# A helical minibinder against a Terriglobales cupin-domain protein: reading the interface residue by residue

The target is a cupin type-2 domain-containing protein from Terriglobales.

Target sequence: MNRREFSSLLPLLAAASTLAPAAKGQAPATSPAAHAPLEPLVSGRYPPIEAANPHPSPRMSKHFLIGMLPDNIRLEAHFTHLAPGAPPEPIGTHKHTEIWFIHEGTARLMTAGVTRDLVAGDMGLCIAGDQHTIFNASQTEPTSYFVVTVGPPE

Starting binder, the first parent sequence: SLSPEERREEAIPQFIQLSLEYLQARLGPPRGSPAEIERARATAERHARANGLDEWFEDLDAFVEAQ

Folding the sequences together gives this model.
Amino acid sequence: MNRREFSSLLPLLAAASTLAPAAKGQAPATSPAAHAPLEPLVSGRYPPIEAANPHPSPRMSKHFLIGMLPDNIRLEAHFTHLAPGAPPEPIGTHKHTEIWFIHEGTARLMTAGVTRDLVAGDMGLCIAGDQHTIFNASQTEPTSYFVVTVGPPE
Amino acid sequence: SLSPEERREEAIPQFIQLSLEYLQARLGPPRGSPAEIERARATAERHARANGLDEWFEDLDAFVEAQ
């Protein structure tokens, strides 16, 4: 979905706003990836974005930074909280390398077809090009982790 | 495991949900209080700013004002 398609959806969302919510988190078909160029990062403080009144979601993320390093390298960092039983991410693959550091609970990480559980204090690594997905290993306890991605832009 | 483009793509479904909740608060039934409407607006704006959807929030907010 692109911006123009979203704007065309707004009258339908307005009509739907008068009905009881059906389901959350369903993604429509893919949109073209057309983005403004990422800005160069500068050294400094990057506080997380805080929502004034966030809605409950099985997957909630705080974002810190995204931008360009020297030599055409993209850097991104966020922190993710997964509720008990949160569904897996779609299996992904990228030209950038990804690191997870588990803060709380137990995450189930698949990389390159191998699945392992990571507990608080563990680090996961996915080399650029390998398939990966991460989800909560527990049906009863939350998990949370810090994520860094680094490598060529997509 | 998300590139900026993939983070933006992953963020679109939640932004659509937050847009619906902002519209629900504004239009009802029942219509939200002014505080509830502003909280819904601020939540959608913060999500958009965090995920490269700033211009989409501008379109949403203009649409809501036109209602």
């Amino acid at each position: 979905m692109n911006r123009r398609e979203f704007s065309s959806l707004l009258p339908l969302l307005a009509a739907a706003s008068t009905l009881a919510p059906a389901a959350k988190g369903q993604a429509p078909a893919t949109s073209p990836a057309a983005h403004a160029p990422l800005e160069p990062l500068v050294s400094g403080r990057y506080p997380p974005i805080e929502a004034a009144n966030p809605h409950p979601s099985p997957r909630m993320s705080k974002h810190f930074l995204i931008g360009m390093l020297p030599d055409n390298i993209r850097l991104e960092a966020h922190f993710t909280h997964l509720a008990p039983g949160a569904p897996p991410e779609p299996i992904g693959t990228h030209k950038h390398t990804e690191i997870w550091f588990i803060h709380e609970g137990t995450a189930r990480l698949m990389t390159a077809g191998v699945t392992r559980d990571l507990v608080a204090g563990d680090m996961g690594l996915c080399i650029a090009g390998d398939q990966h997905t991460i989800f909560n290993a527990s049906q009863t306890e939350p998990t949370s982790y810090f994520v860094v991605t680094v490598g060529p832009p997509e | 495991s998300l590139s900026p483009e993939e983070r933006r793509e992953e963020a679109i479904p939640q932004f659509i949900q937050l847009s619906l909740e902002y519209l629900q608060a504004r239009l009802g039934p029942p219509r939200g209080s002014p505080a509830e409407i502003e909280r819904a607006r601020a939540t959608a704006e913060r999500h958009a700013r965090a995920n490269g959807l700033d211009e989409w929030f501008e379109d949403l907010d203009a649409f809501v004002e036109a209602q």

The structures and the binding changes described here are a model's predictions; none of them was measured in an experiment.

## Helix 2 and the outer positions of helix 1

The first variant carried H47F, in the binder's helix 2, and predicted binding was essentially unchanged. In the parent sequence, H47 had no lasting contact with the target, and F47 found none either. The binder settled in a slightly shifted position, where its I12 gained a contact with the target's M1. A side chain that does not reach the target probably has little direct influence on binding, whatever its chemistry. The parent sequence was kept.

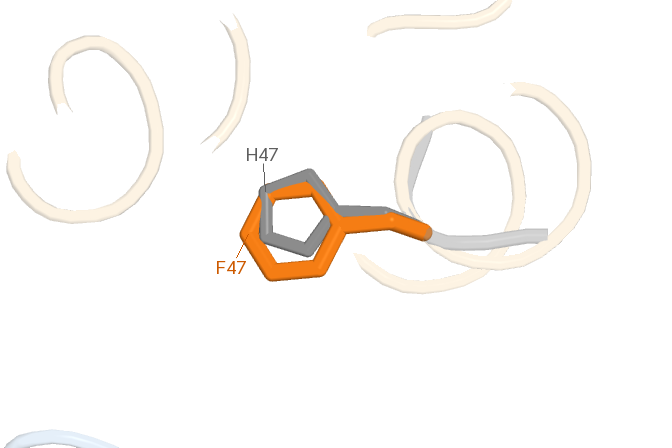
Close-up of H47F, with the old side chain in gray, the new one in orange and the old binder laid onto the new pose; no target residue is close enough to be drawn. Each close-up shows one of several predicted models, with close polar atoms joined by dashes; only those that persist from model to model count as bonds in the text.

The next variant, Q24R, changed a residue in helix 1 and left predicted affinity about where it was. Q24 lay against the target's S17, a small polar residue in a helix. R24 kept that contact and added one with P21, although the binder as a whole was docked differently. The longer, positively charged side chain met no acidic partner there, which may be why its extra reach brought no predicted gain. Q24 stayed.

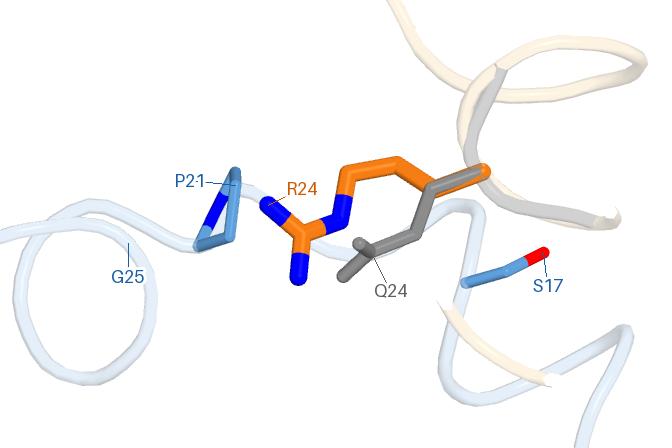
Close-up of Q24R, with the old binder laid onto the new pose and target residues S17, P21 and G25 drawn.

E9A came next, near the start of helix 1, and again the modelled interaction was neither stronger nor weaker. E9 made only marginal contact with the target's M1, and the model could not place A9 with confidence. Shortening a side chain that contributed so little probably removed nothing of value. The parent sequence still stood.

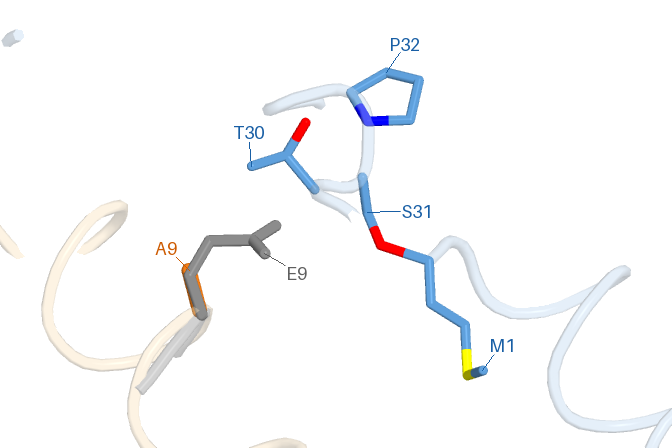
Close-up of E9A, with the variant laid onto the earlier design's pose and target residues M1, T30, S31 and P32 drawn.

## The target-facing side of helix 1

Q14M, also in helix 1, gave a large predicted gain in affinity. Q14 had no lasting contact with the target, whereas M14 lay against M110 and F135, two hydrophobic residues in the target's strands. Methionine is long, flexible and nonpolar, so it probably suits this greasy surface better than glutamine does. The binder also docked differently, so the benefit may not come from those two contacts alone. This variant became the new parent sequence, and M14 was carried forward.

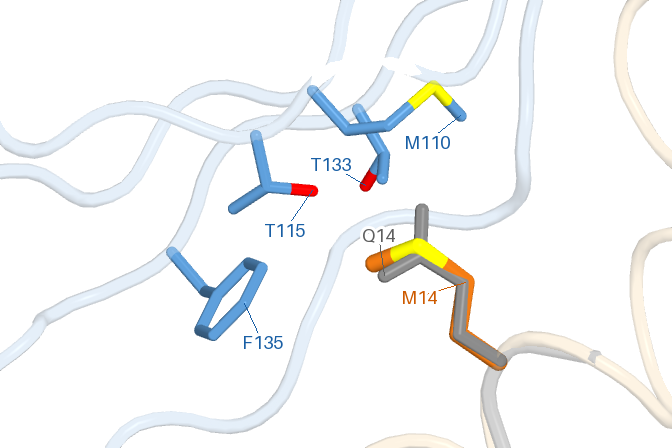
Close-up of Q14M, with the old binder laid onto the new pose and target residues M110, T115, T133 and F135 drawn.

In the M14 background, L23I left computed binding level. L23 sat against L13 and A14 of a target helix, and I23 touched the same two residues. Leucine and isoleucine are both hydrophobic and equal in size, which probably explains the tolerance. Some neighboring contacts did disappear: I16 with L13, L20 with S17, and L27 with A14. Their loss had no visible effect on the prediction. L23 was retained.

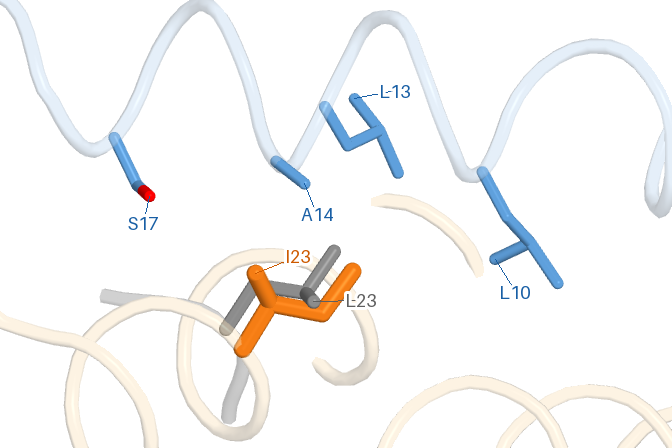
Close-up of L23I, with target residues L10, L13, A14 and S17 drawn.

## Helix 3, the loop and helix 2

E55N, in helix 3, reduced predicted binding. E55 both touched the target's R3 and formed a salt bridge with it. N55 still lay against R3, but asparagine is neutral and the salt bridge was gone. That missing charge pairing is the likely reason for the loss, though E21 in helix 1 also lost its contact with the target's I91. E55 remained in the parent sequence.

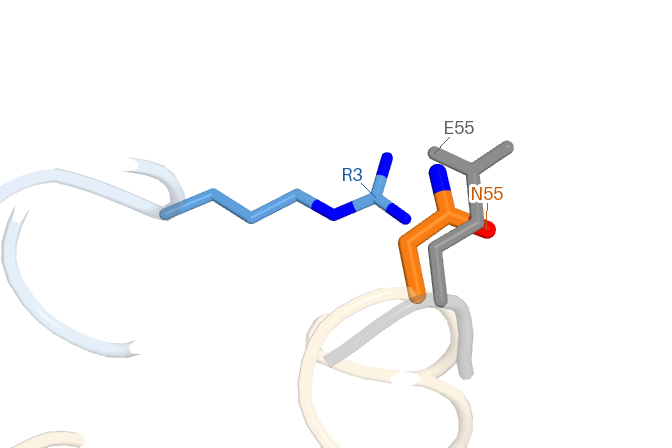
Close-up of E55N, with target residue R3 drawn.

P29A, in the loop after helix 1, made no real difference to predicted affinity. P29 touched T18 near the end of a target helix, and the smaller A29 had no lasting contact. Three helix 1 contacts went as well: I16 with L13, L20 with S17, and L27 with T18. The proline contact was probably a minor one, since the model registered no cost when it vanished. P29 was kept.

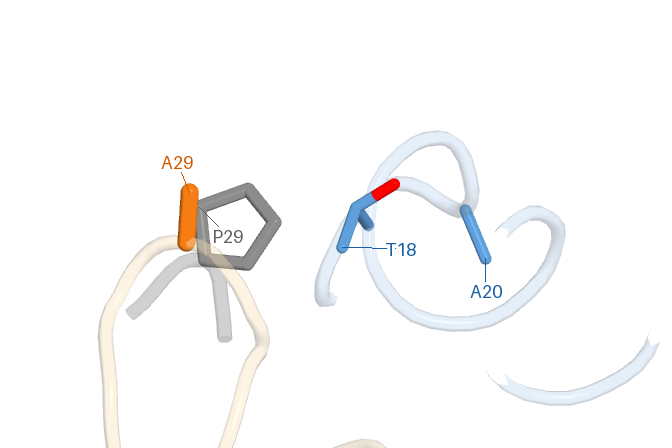
Close-up of P29A, with target residues T18 and A20 drawn.

Position 55 was then changed again, this time by E55K, and computed binding went down. K55 still lay alongside R3, but the salt bridge was lost. Lysine and arginine are both positively charged, so a partnership between opposite charges had become a meeting of like charges. Repulsion probably added to the cost of losing the glutamate. The parent sequence kept E55.

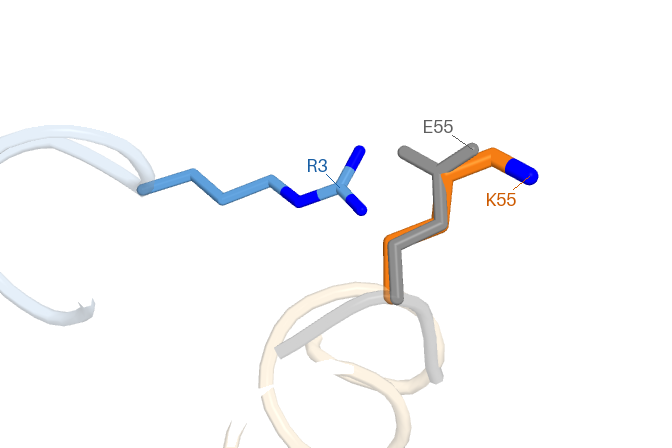
Close-up of E55K, with target residue R3 drawn.

In helix 2, R46K had no appreciable effect on predicted binding. The side chain of R46 hydrogen-bonded to the backbone of the target's A112 and rested against G113 and V114. K46 kept the contacts with G113 and V114 but not the hydrogen bond. Both residues are long and positively charged, and that shared character may be enough here. R46 was retained.

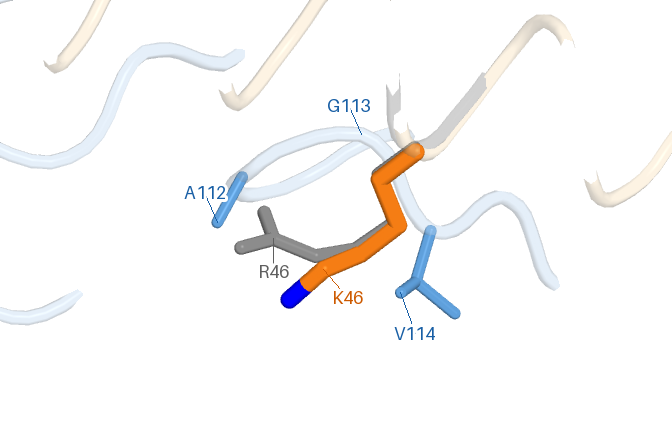
Close-up of R46K, with target residues A112, G113 and V114 drawn.

E55M brought a predicted loss. M55 remained against R3, yet a methionine cannot form a salt bridge. Asparagine, lysine and methionine differ in size and polarity, but all three lack glutamate's negative charge, and all three weakened the modelled interaction while still touching R3. Contact alone therefore seems insufficient at this position. E55 stayed.

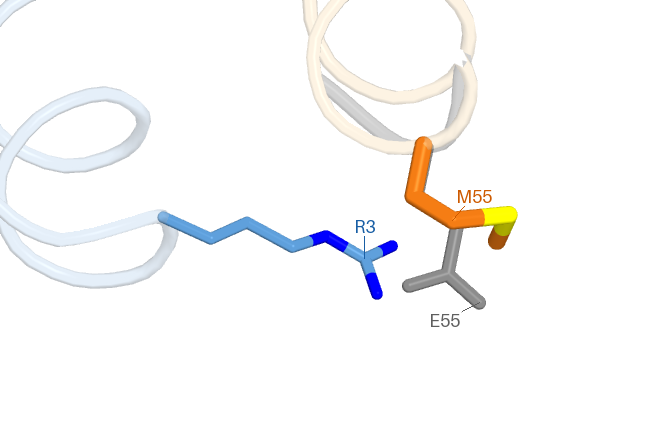
Close-up of E55M, with target residue R3 drawn.

## Helix 1 and the target's loop and helix

Q17N, in helix 1, left predicted affinity unchanged. Q17 lay against I91, in a target loop, while N17 only grazed it. Asparagine has the same amide group on a shorter side chain, which fits the weaker contact. That contact was probably not worth much in this background. Q17 was kept.

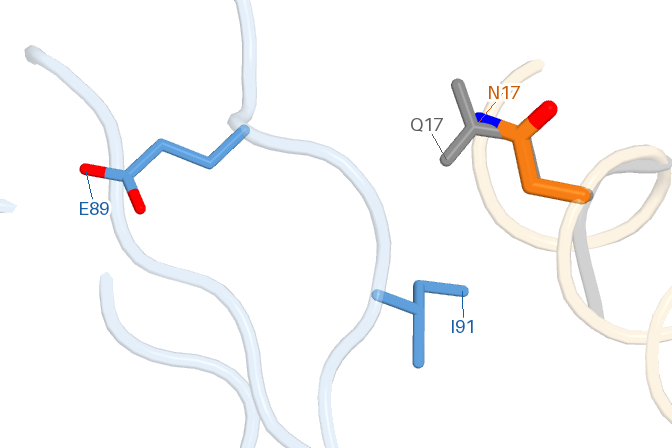
Close-up of Q17N, with target residues E89 and I91 drawn.

L27Q, toward the end of helix 1, caused a large predicted loss. L27 rested on A14 and T18 of the target helix, but Q27 made no lasting contact. Elsewhere, I16 lost M1 and F6, and S19 lost F6. In exchange, I12 gained M1 and F6, and the backbone of E55 formed a hydrogen bond with R3. These gains did not rescue the prediction. Replacing a hydrophobic side chain with a polar one probably weakened the packing in this region. L27 remained.

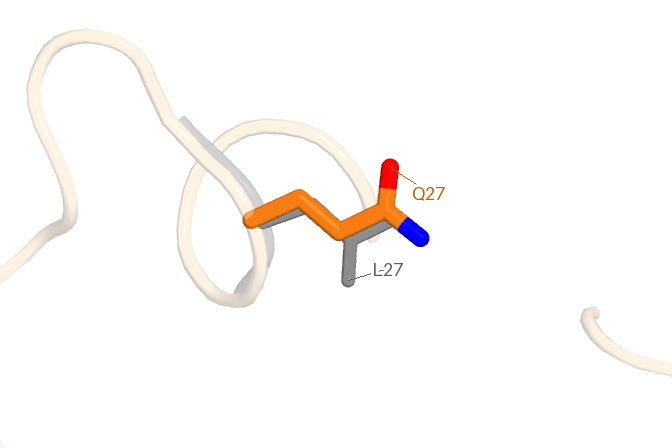
Close-up of L27Q, with the old binder laid onto the new pose; no target residue is close enough to be drawn.

The next variant returned to position 23 with L23K, and computed binding fell sharply. L23 was in contact with L13 and A14, whereas the model gave K23 no reliable position. A positive charge is probably a poor match for this nonpolar patch. Isoleucine, which kept the hydrophobic character, had been tolerated at the same position. L23 therefore stayed in the parent sequence.

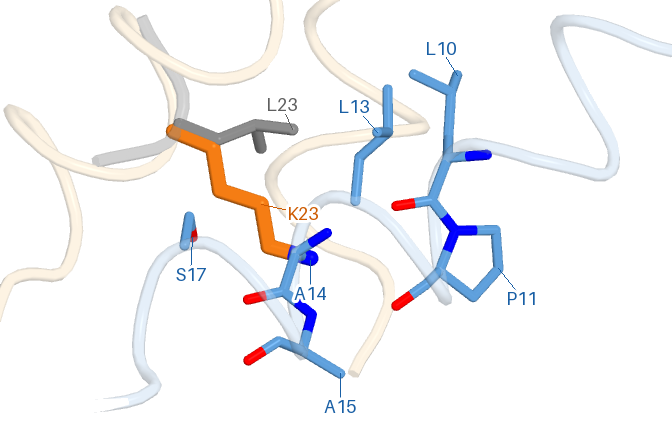
Close-up of L23K, with the variant laid onto the earlier design's pose and target residues L10, P11, L13, A14, A15 and S17 drawn.

E21I, in helix 1, improved predicted binding. Both E21 and I21 lay against I91, so the difference was in the kind of contact rather than its location. An uncharged side chain probably sits more comfortably beside isoleucine than a charged glutamate does. The side chain of nearby Q17 also gained a hydrogen bond to the backbone of I91, which may have helped. I21 entered the new parent sequence alongside M14.

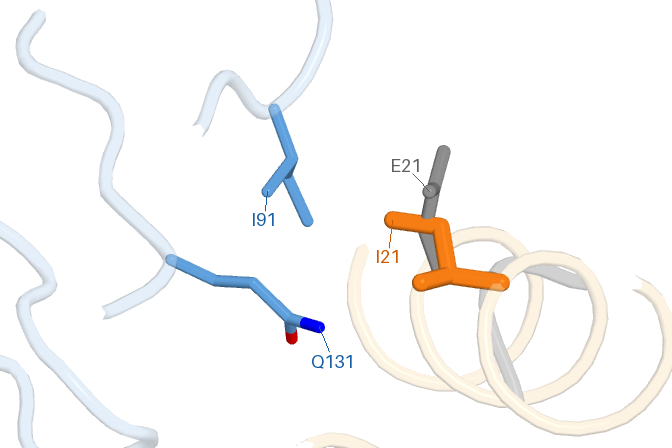
Close-up of E21I, with target residues I91 and Q131 drawn.

I21Q changed the same position once more, and predicted affinity increased again. Q21 kept the contact with I91, and its side chain added hydrogen bonds to the backbone of I91 and to Q131, another loop residue. Glutamine is neutral, like isoleucine, but it can also hydrogen-bond, which probably accounts for the further gain. Q21 replaced I21 in the parent sequence.

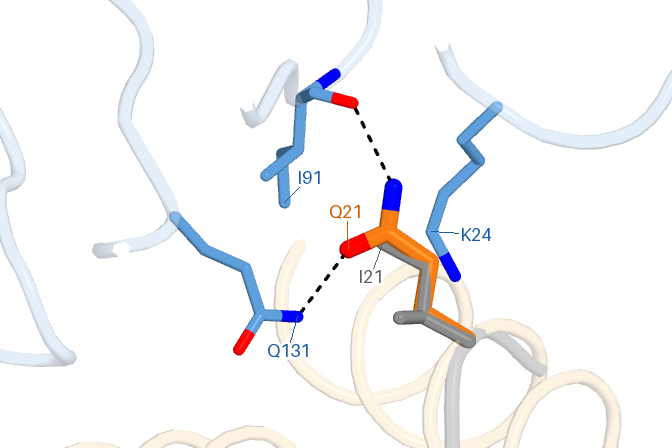
Close-up of I21Q, with target residues K24, I91 and Q131 drawn.

## The aromatic patch under helix 3

L60W, in helix 3, weakened the modelled interaction. L60 touched F6, and the larger W60 reached both F6 and L10. I12 gained M1, D59 gained a packing contact with R3, and the backbone of E55 formed a hydrogen bond with R3, while S19 lost F6. On balance the contact list grew, so it does not explain the loss. One possibility is that tryptophan's bulk disturbed a fit that leucine had suited. The parent sequence kept L60.

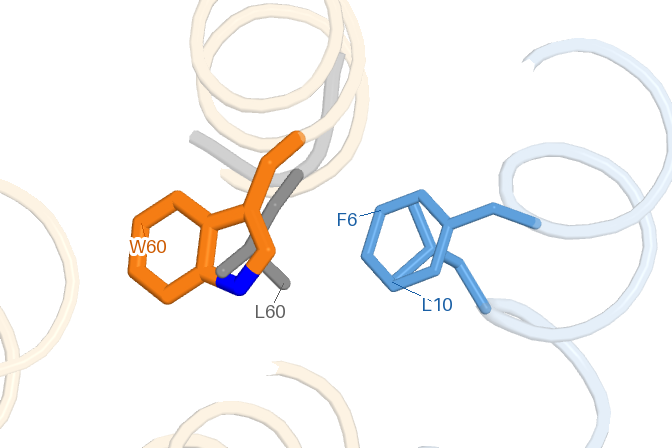
Close-up of L60W, with target residues F6 and L10 drawn.

## The best design and what this target wants

The best design was thus the parent sequence of that last comparison. It differs from the starting binder by Q14M and E21Q, the latter reached through isoleucine, and its predicted affinity is far higher than the starting binder's.

Final binder: SLSPEERREEAIPMFIQLSLQYLQARLGPPRGSPAEIERARATAERHARANGLDEWFEDLDAFVEAQ

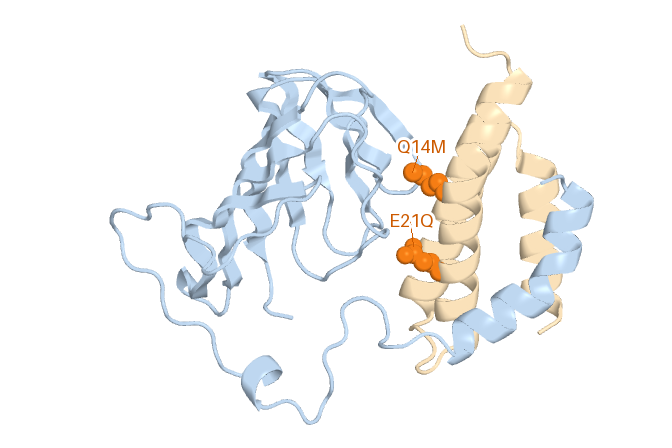
The whole final complex, with the target in pale blue, the binder in pale orange and the side chains that differ from the start shown as orange spheres.

The predictions favor a binder whose helix 1 presents hydrophobic side chains to the target's helix. Position 23, against L13 and A14, accepts leucine or isoleucine but not lysine. Position 27, near A14, favors leucine over glutamine. Position 14 favors methionine, which reaches M110 and F135.

At position 21, beside I91 and Q131, a neutral side chain is favored over glutamate, and glutamine, which can also hydrogen-bond, over isoleucine. Position 55 calls for a negative charge facing R3: neutral or positive replacements lowered predicted binding even when they stayed in contact. At position 60, leucine is favored over tryptophan against F6, so more contact is not automatically better.

Other positions look more forgiving. Q17N, P29A and R46K cost nothing detectable, although each was tested before position 21 changed. H47F, Q24R and E9A were also neutral, but they were tried before Q14M altered the docking. In the final model, the backbone of H47 hydrogen-bonds with G113, so the earlier result at that position may not carry over.